Our starting design was a nanobody modelled against EOO59_01235, a UPF0235 protein from Cytophagales.

The target: MTLHLHAKPNARRNQLLPGPDGRWTVRLAAPPQAGQANAELLAFLAGVFGVPKRDVQLLSGHAAPFKKVEIRGLSDEAGTQLLARYGP

The starting binder: QVQLVESGGGMVQPGGSLRLSCAASGFTFDKSFESWVRRAPGKGPEWVSTIDLDNGITDYADSVKGRFTISRDNAKNTLYLQMNSLKPEDTALYYCAKEPESGNPGFEYWGQGTQVTVSS

All structures and binding effects here were computed, and none was tested experimentally. Numbering runs sequentially along each chain, with no antibody scheme.

The binder met a basic patch with acidic side chains: D52 formed a salt bridge with target R12, D59 with target K8 and R27, and E99 with target R13. Its framework residues P45, W47 and W110 lay across target L17, P18 and the C-terminus. From CDR3, P105 reached target F44 and F107 reached target L17. Each mutant altered the binder, starting from the best design so far.

## Mutant 1: D52L

Computed against the starting design, D52L was strongly negative for binding. Leucine could not replace the CDR2 aspartate's salt bridge to target R12, and no reliable complex emerged. The lost charge was a likely cause.

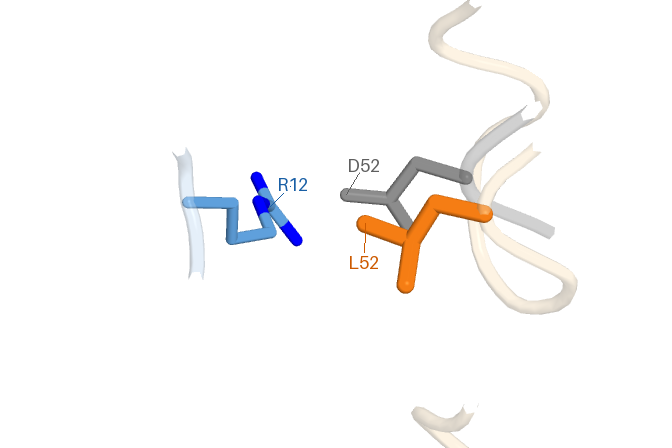
D52L beside target R12, with the old side chain gray, the new one orange and target residues blue. The close-ups each come from a single predicted structure, whose polar contacts are dashed; only those that persist from model to model count as bonds in the text.

## Mutant 2: S102N and N104Y

I'd call S102N with N104Y a predicted winner for binding, and both were carried forward. In CDR3, N104 had only grazed target R85 and Y86, whereas tyrosine rested against R85. Binder position 102 had no lasting contact either way. The ring's packing plausibly helped, though the two mutations were never separated.

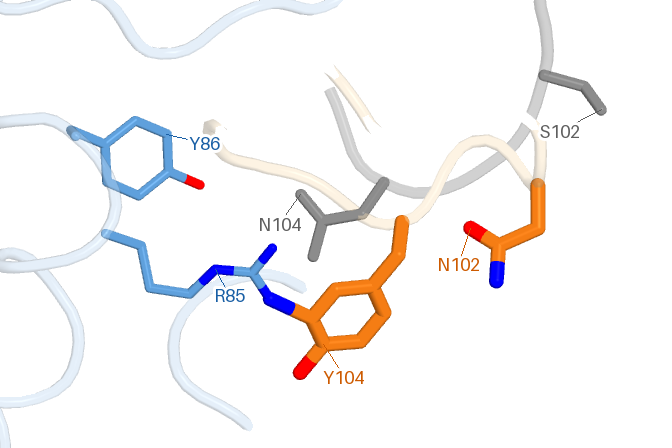
S102N and N104Y with target R85 and Y86.

## Mutant 3: P105Y and G106E

The mutant with P105Y and G106E was predicted to engage the target far less strongly than the best design so far. Both original CDR3 residues had skimmed target R85 and Y86, and afterwards the binder could not be placed with confidence. Replacing proline and glycine together may have distorted the loop.

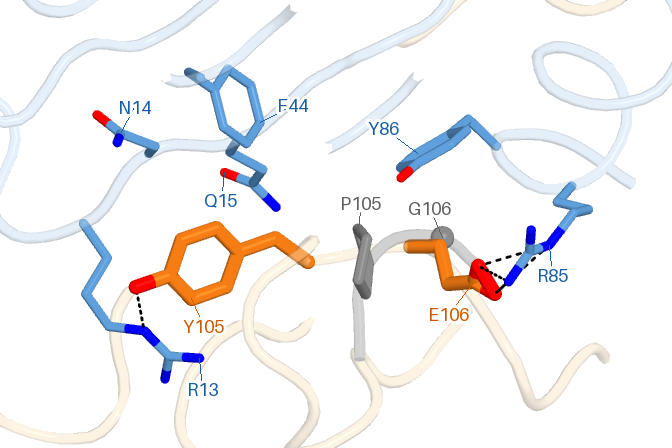
P105Y and G106E with target R13, Q15, F44, R85 and Y86.

## Mutant 4: D30S

Here is the call for D30S: predicted binding was down. Neither residue at this CDR1 position held a target contact, and the binder even gained contacts elsewhere, so the interface did not explain the decline.

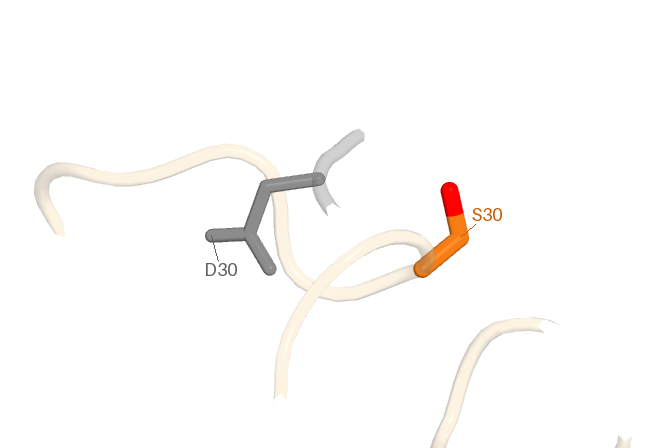
D30S, with the old binder laid onto the new pose and no target residue nearby.

## Mutant 5: Y104G and F107L

Once Y104G and F107L were made, the modelled interaction was undermined. Glycine gave up the tyrosine's contact with target R85. Binder F107 had leaned on target Y86 and shared a backbone hydrogen bond with R85; leucine met target L17 instead, in a shifted pose. Either lost ring could have loosened the hold on that helix.

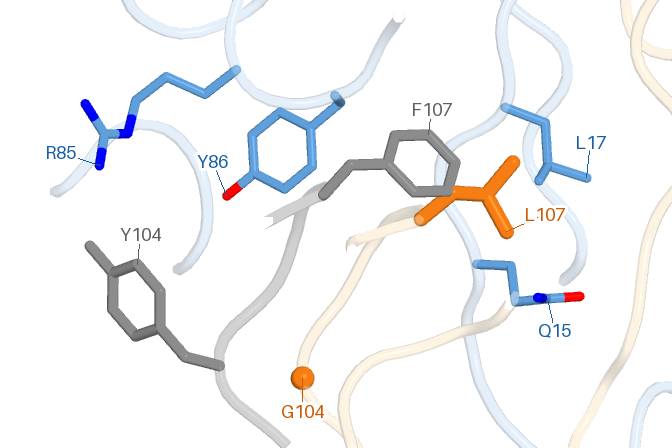
Y104G and F107L with target Q15, L17, R85 and Y86.

## Mutant 6: F107E

Computed against the best design so far, F107E was strongly negative for binding. A carboxylate replaced the ring lying against target Y86, and no convincing pose remained. Burying a charge in this hydrophobic spot was probably costly.

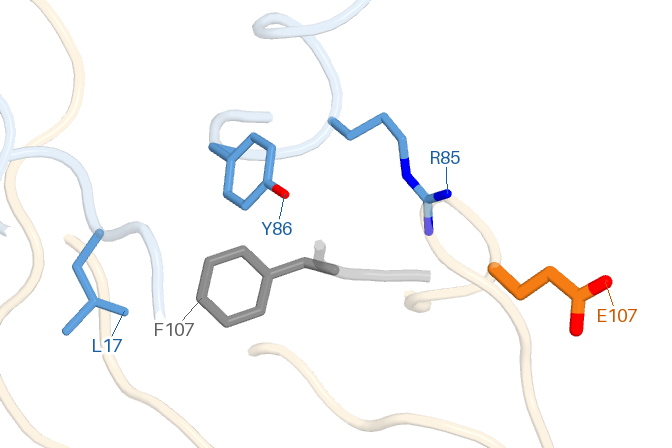
F107E laid onto the earlier pose, with target L17, R85 and Y86.

## Mutant 7: Y104R and F107M

I'd call Y104R with F107M a heavy loser for predicted binding. Where tyrosine had packed, arginine brought a like charge near target R85. The pose moved, and methionine merely brushed target Q15, L17 and R85, without F107's packing or backbone bond. Repulsion and poorer fit may both have contributed.

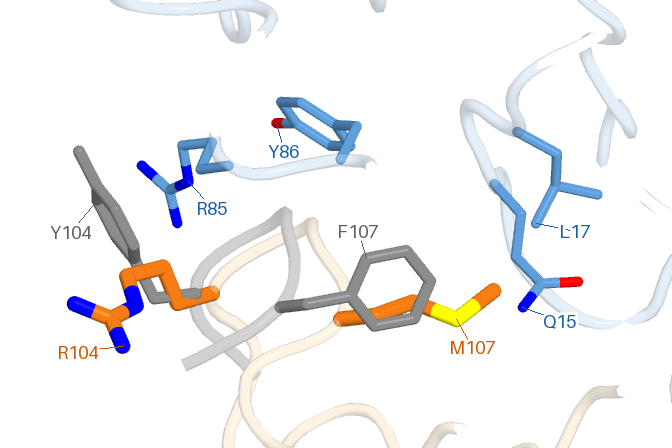
Y104R and F107M with target Q15, L17, R85 and Y86.

## Mutant 8: G106Y

The G106Y mutant was predicted to engage the target about as strongly as the best design so far, and was not kept. Tyrosine settled against target R85 and Y86, which glycine had hardly reached, but binder W110 lost its contact with Y86. Gains and losses perhaps cancelled.

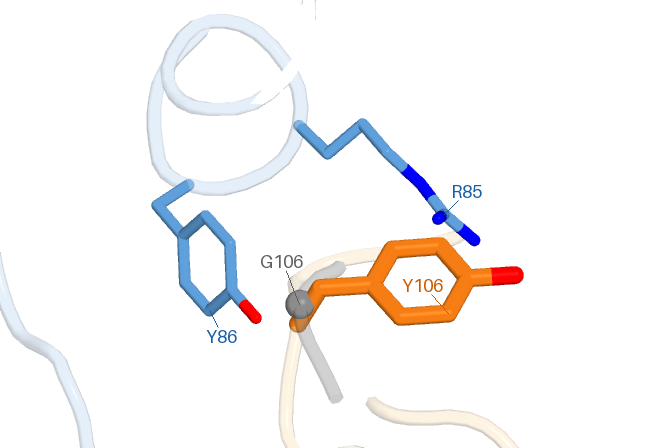
G106Y with target R85 and Y86.

## Mutant 9: E99W

The call for E99W was that computed binding went down. This CDR3 position traded its salt bridge to target R13 for packing against target Q15, L17 and Y86, and the binder shifted. The added bulk apparently did not repay the lost charge pair.

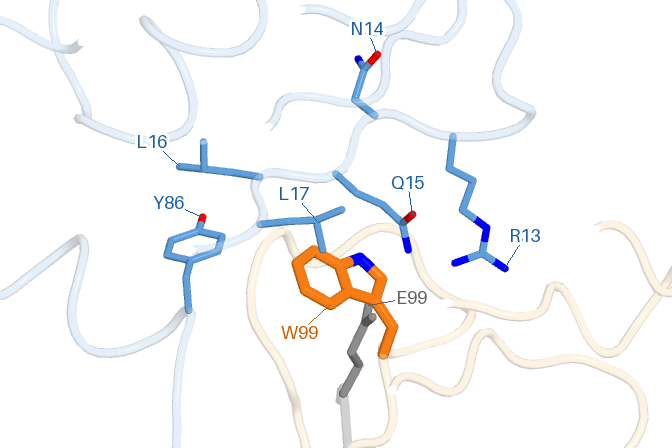
E99W with target R13, Q15, L17 and Y86.

## Mutant 10: F33Y and F107L

Once F33Y and F107L were made, the predicted interaction was severely undermined. F33 in CDR1 had rested on target R13, while binder F107 had held target R85 and Y86. With no trustworthy new pose, this mutant alone could not assign the blame.

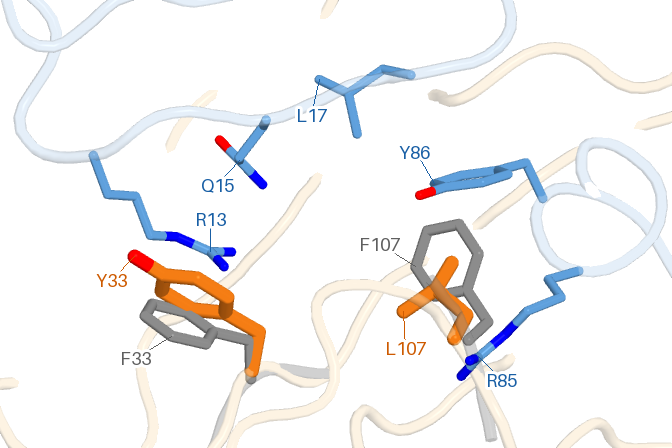
F33Y and F107L laid onto the earlier pose, with target R13, Q15, L17, R85 and Y86.

## Mutant 11: F33Y

Computed against the best design so far, F33Y alone was positive for binding, and it was kept. The ring stayed against target R13, reached target Q15 too, and the residue gained a hydrogen bond to the R13 backbone. A hydroxyl seemed to suit this polar patch, which pointed to F107L as the previous mutant's liability.

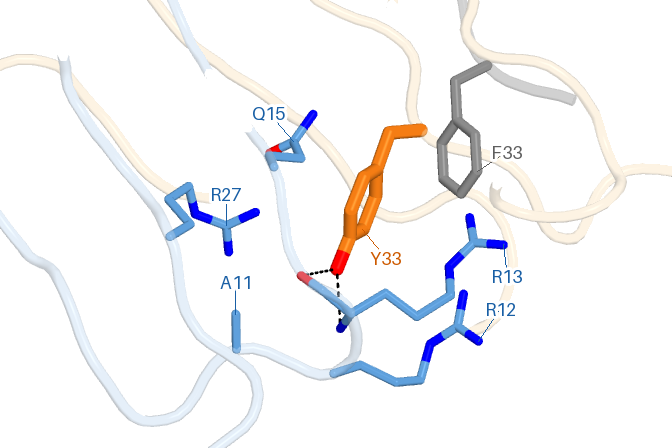
F33Y with target A11, R12, R13, Q15 and R27.

## Mutant 12: K31N and D59F

I'd call K31N with D59F a big loser for modelled binding. Binder K31 had made backbone hydrogen bonds with target R12 and R13, and binder D59 had paired with target K8 and R27. The mutant found no dependable pose. I suspected the missing acid, but neither mutation was tried alone.

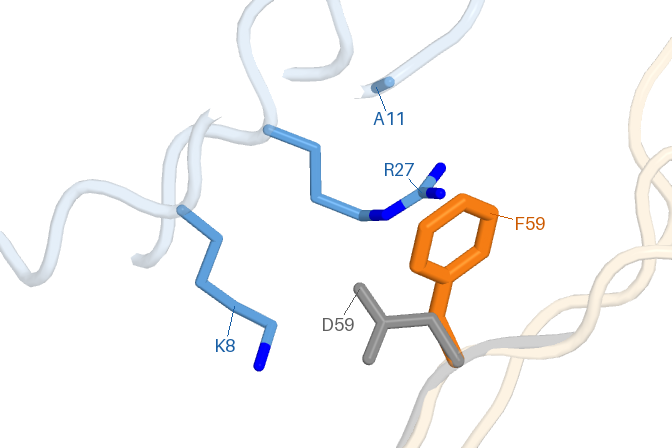
D59F laid onto the earlier pose, with target K8, A11 and R27.

## Mutant 13: D52N and P105G

With D52N and P105G, the binder was expected to engage the target less strongly than the best design so far. Asparagine, similar in shape but uncharged, let go of target R12. Glycine lost the proline's contact with target F44 and its backbone hydrogen bond to target R85. Either loss could have mattered.

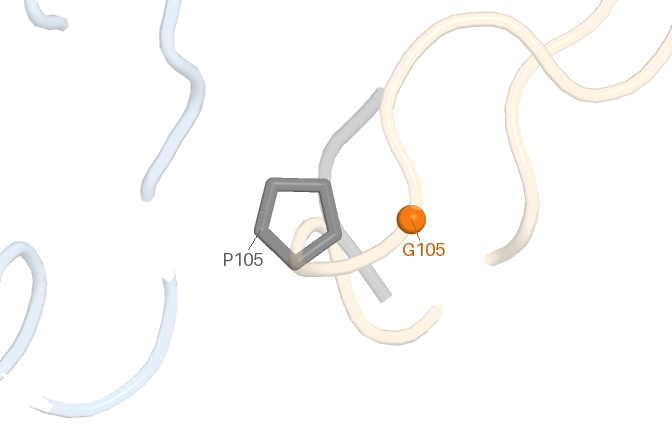
P105G, with the old binder laid onto the new pose and no target residue close enough to draw.

## Mutant 14: D52S and G103A

Here is the call for D52S with G103A: predicted binding was sharply down. Serine lost the salt bridge to target R12. In CDR3, G103 had only grazed target R13, and alanine made no stable contact. The bridge seemed the likelier cause, although the loop may also have needed glycine's flexibility.

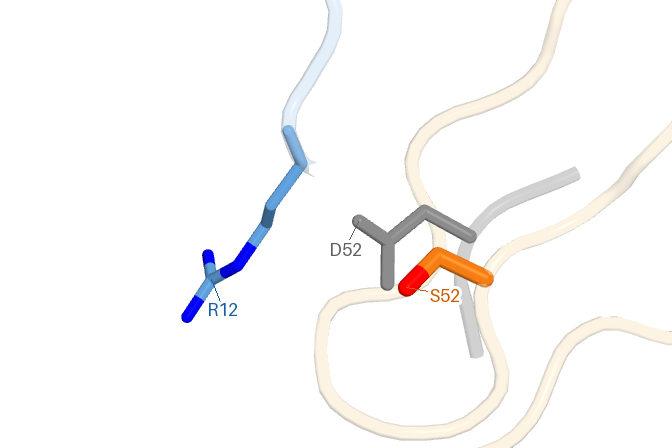
D52S with target R12.

## Mutant 15: D52Y

Once D52Y was made, the computed interaction was greatly weakened. Tyrosine still touched target R12, but by packing instead of charge pairing. Every substitution tried here removed the acid and fared worse, suggesting that contact alone was not enough.

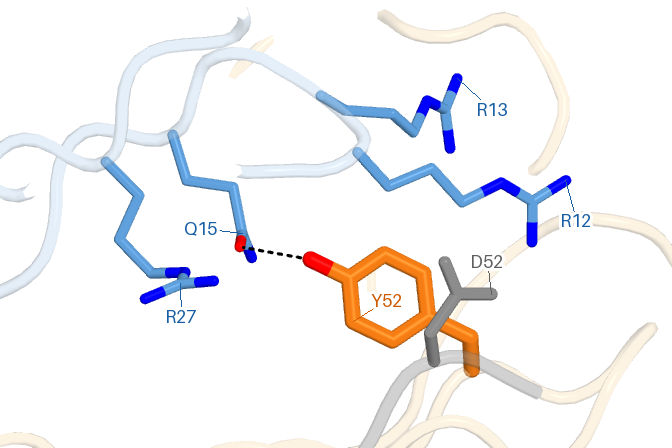
D52Y with target R12, R13, Q15 and R27.

## Mutant 16: E34M and E101D

Computed against the best design so far, E34M with E101D was positive for binding, and both were kept. Neither position, in CDR1 and CDR3 respectively, held a target contact before or after. Elsewhere, binder I57 gained contact with target R12, and binder P105 with target V48 and Y86, while binder Y33 lost its hydrogen bond. The benefit may have been indirect; the contacts did not settle it.

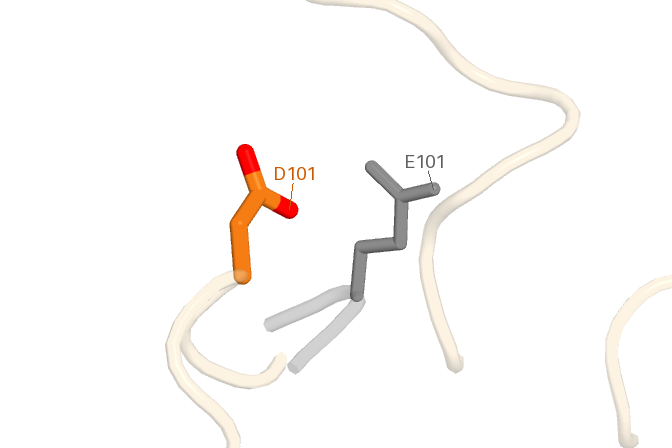
E101D, with no target residue close enough to draw.

## What the predictions favored

That last mutant was the best overall, carrying F33Y, E34M, E101D, S102N and N104Y. Its modelled interface was confident, and its predicted binding far better than the start's.

The final binder: QVQLVESGGGMVQPGGSLRLSCAASGFTFDKSYMSWVRRAPGKGPEWVSTIDLDNGITDYADSVKGRFTISRDNAKNTLYLQMNSLKPEDTALYYCAKEPDNGYPGFEYWGQGTQVTVSS

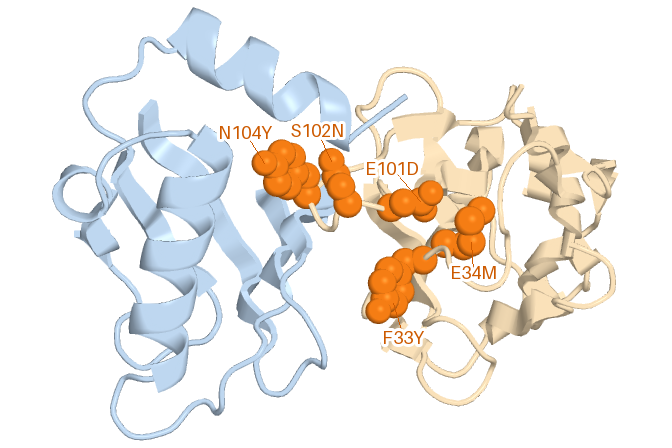
The final complex, with the target pale blue, the binder pale orange and side chains that differ from the start as orange spheres.

Facing the target's K8, R12, R13 and R27, the predictions favored acids at binder positions 52, 99 and probably 59, although the D52 salt bridge was not among the final model's contacts. They also preferred tyrosine at 33, against target R13.

Around target F44, R85 and Y86, they favored a CDR3 with phenylalanine at 107 and, judging from paired mutations, tyrosine at 104 and proline at 105. The binder's P45, W47 and W110, never varied, supplied hydrophobic packing from the framework.

The predictions argued against trading those acids for neutral side chains, putting a positive charge near target R85, or giving up the ring at binder position 107.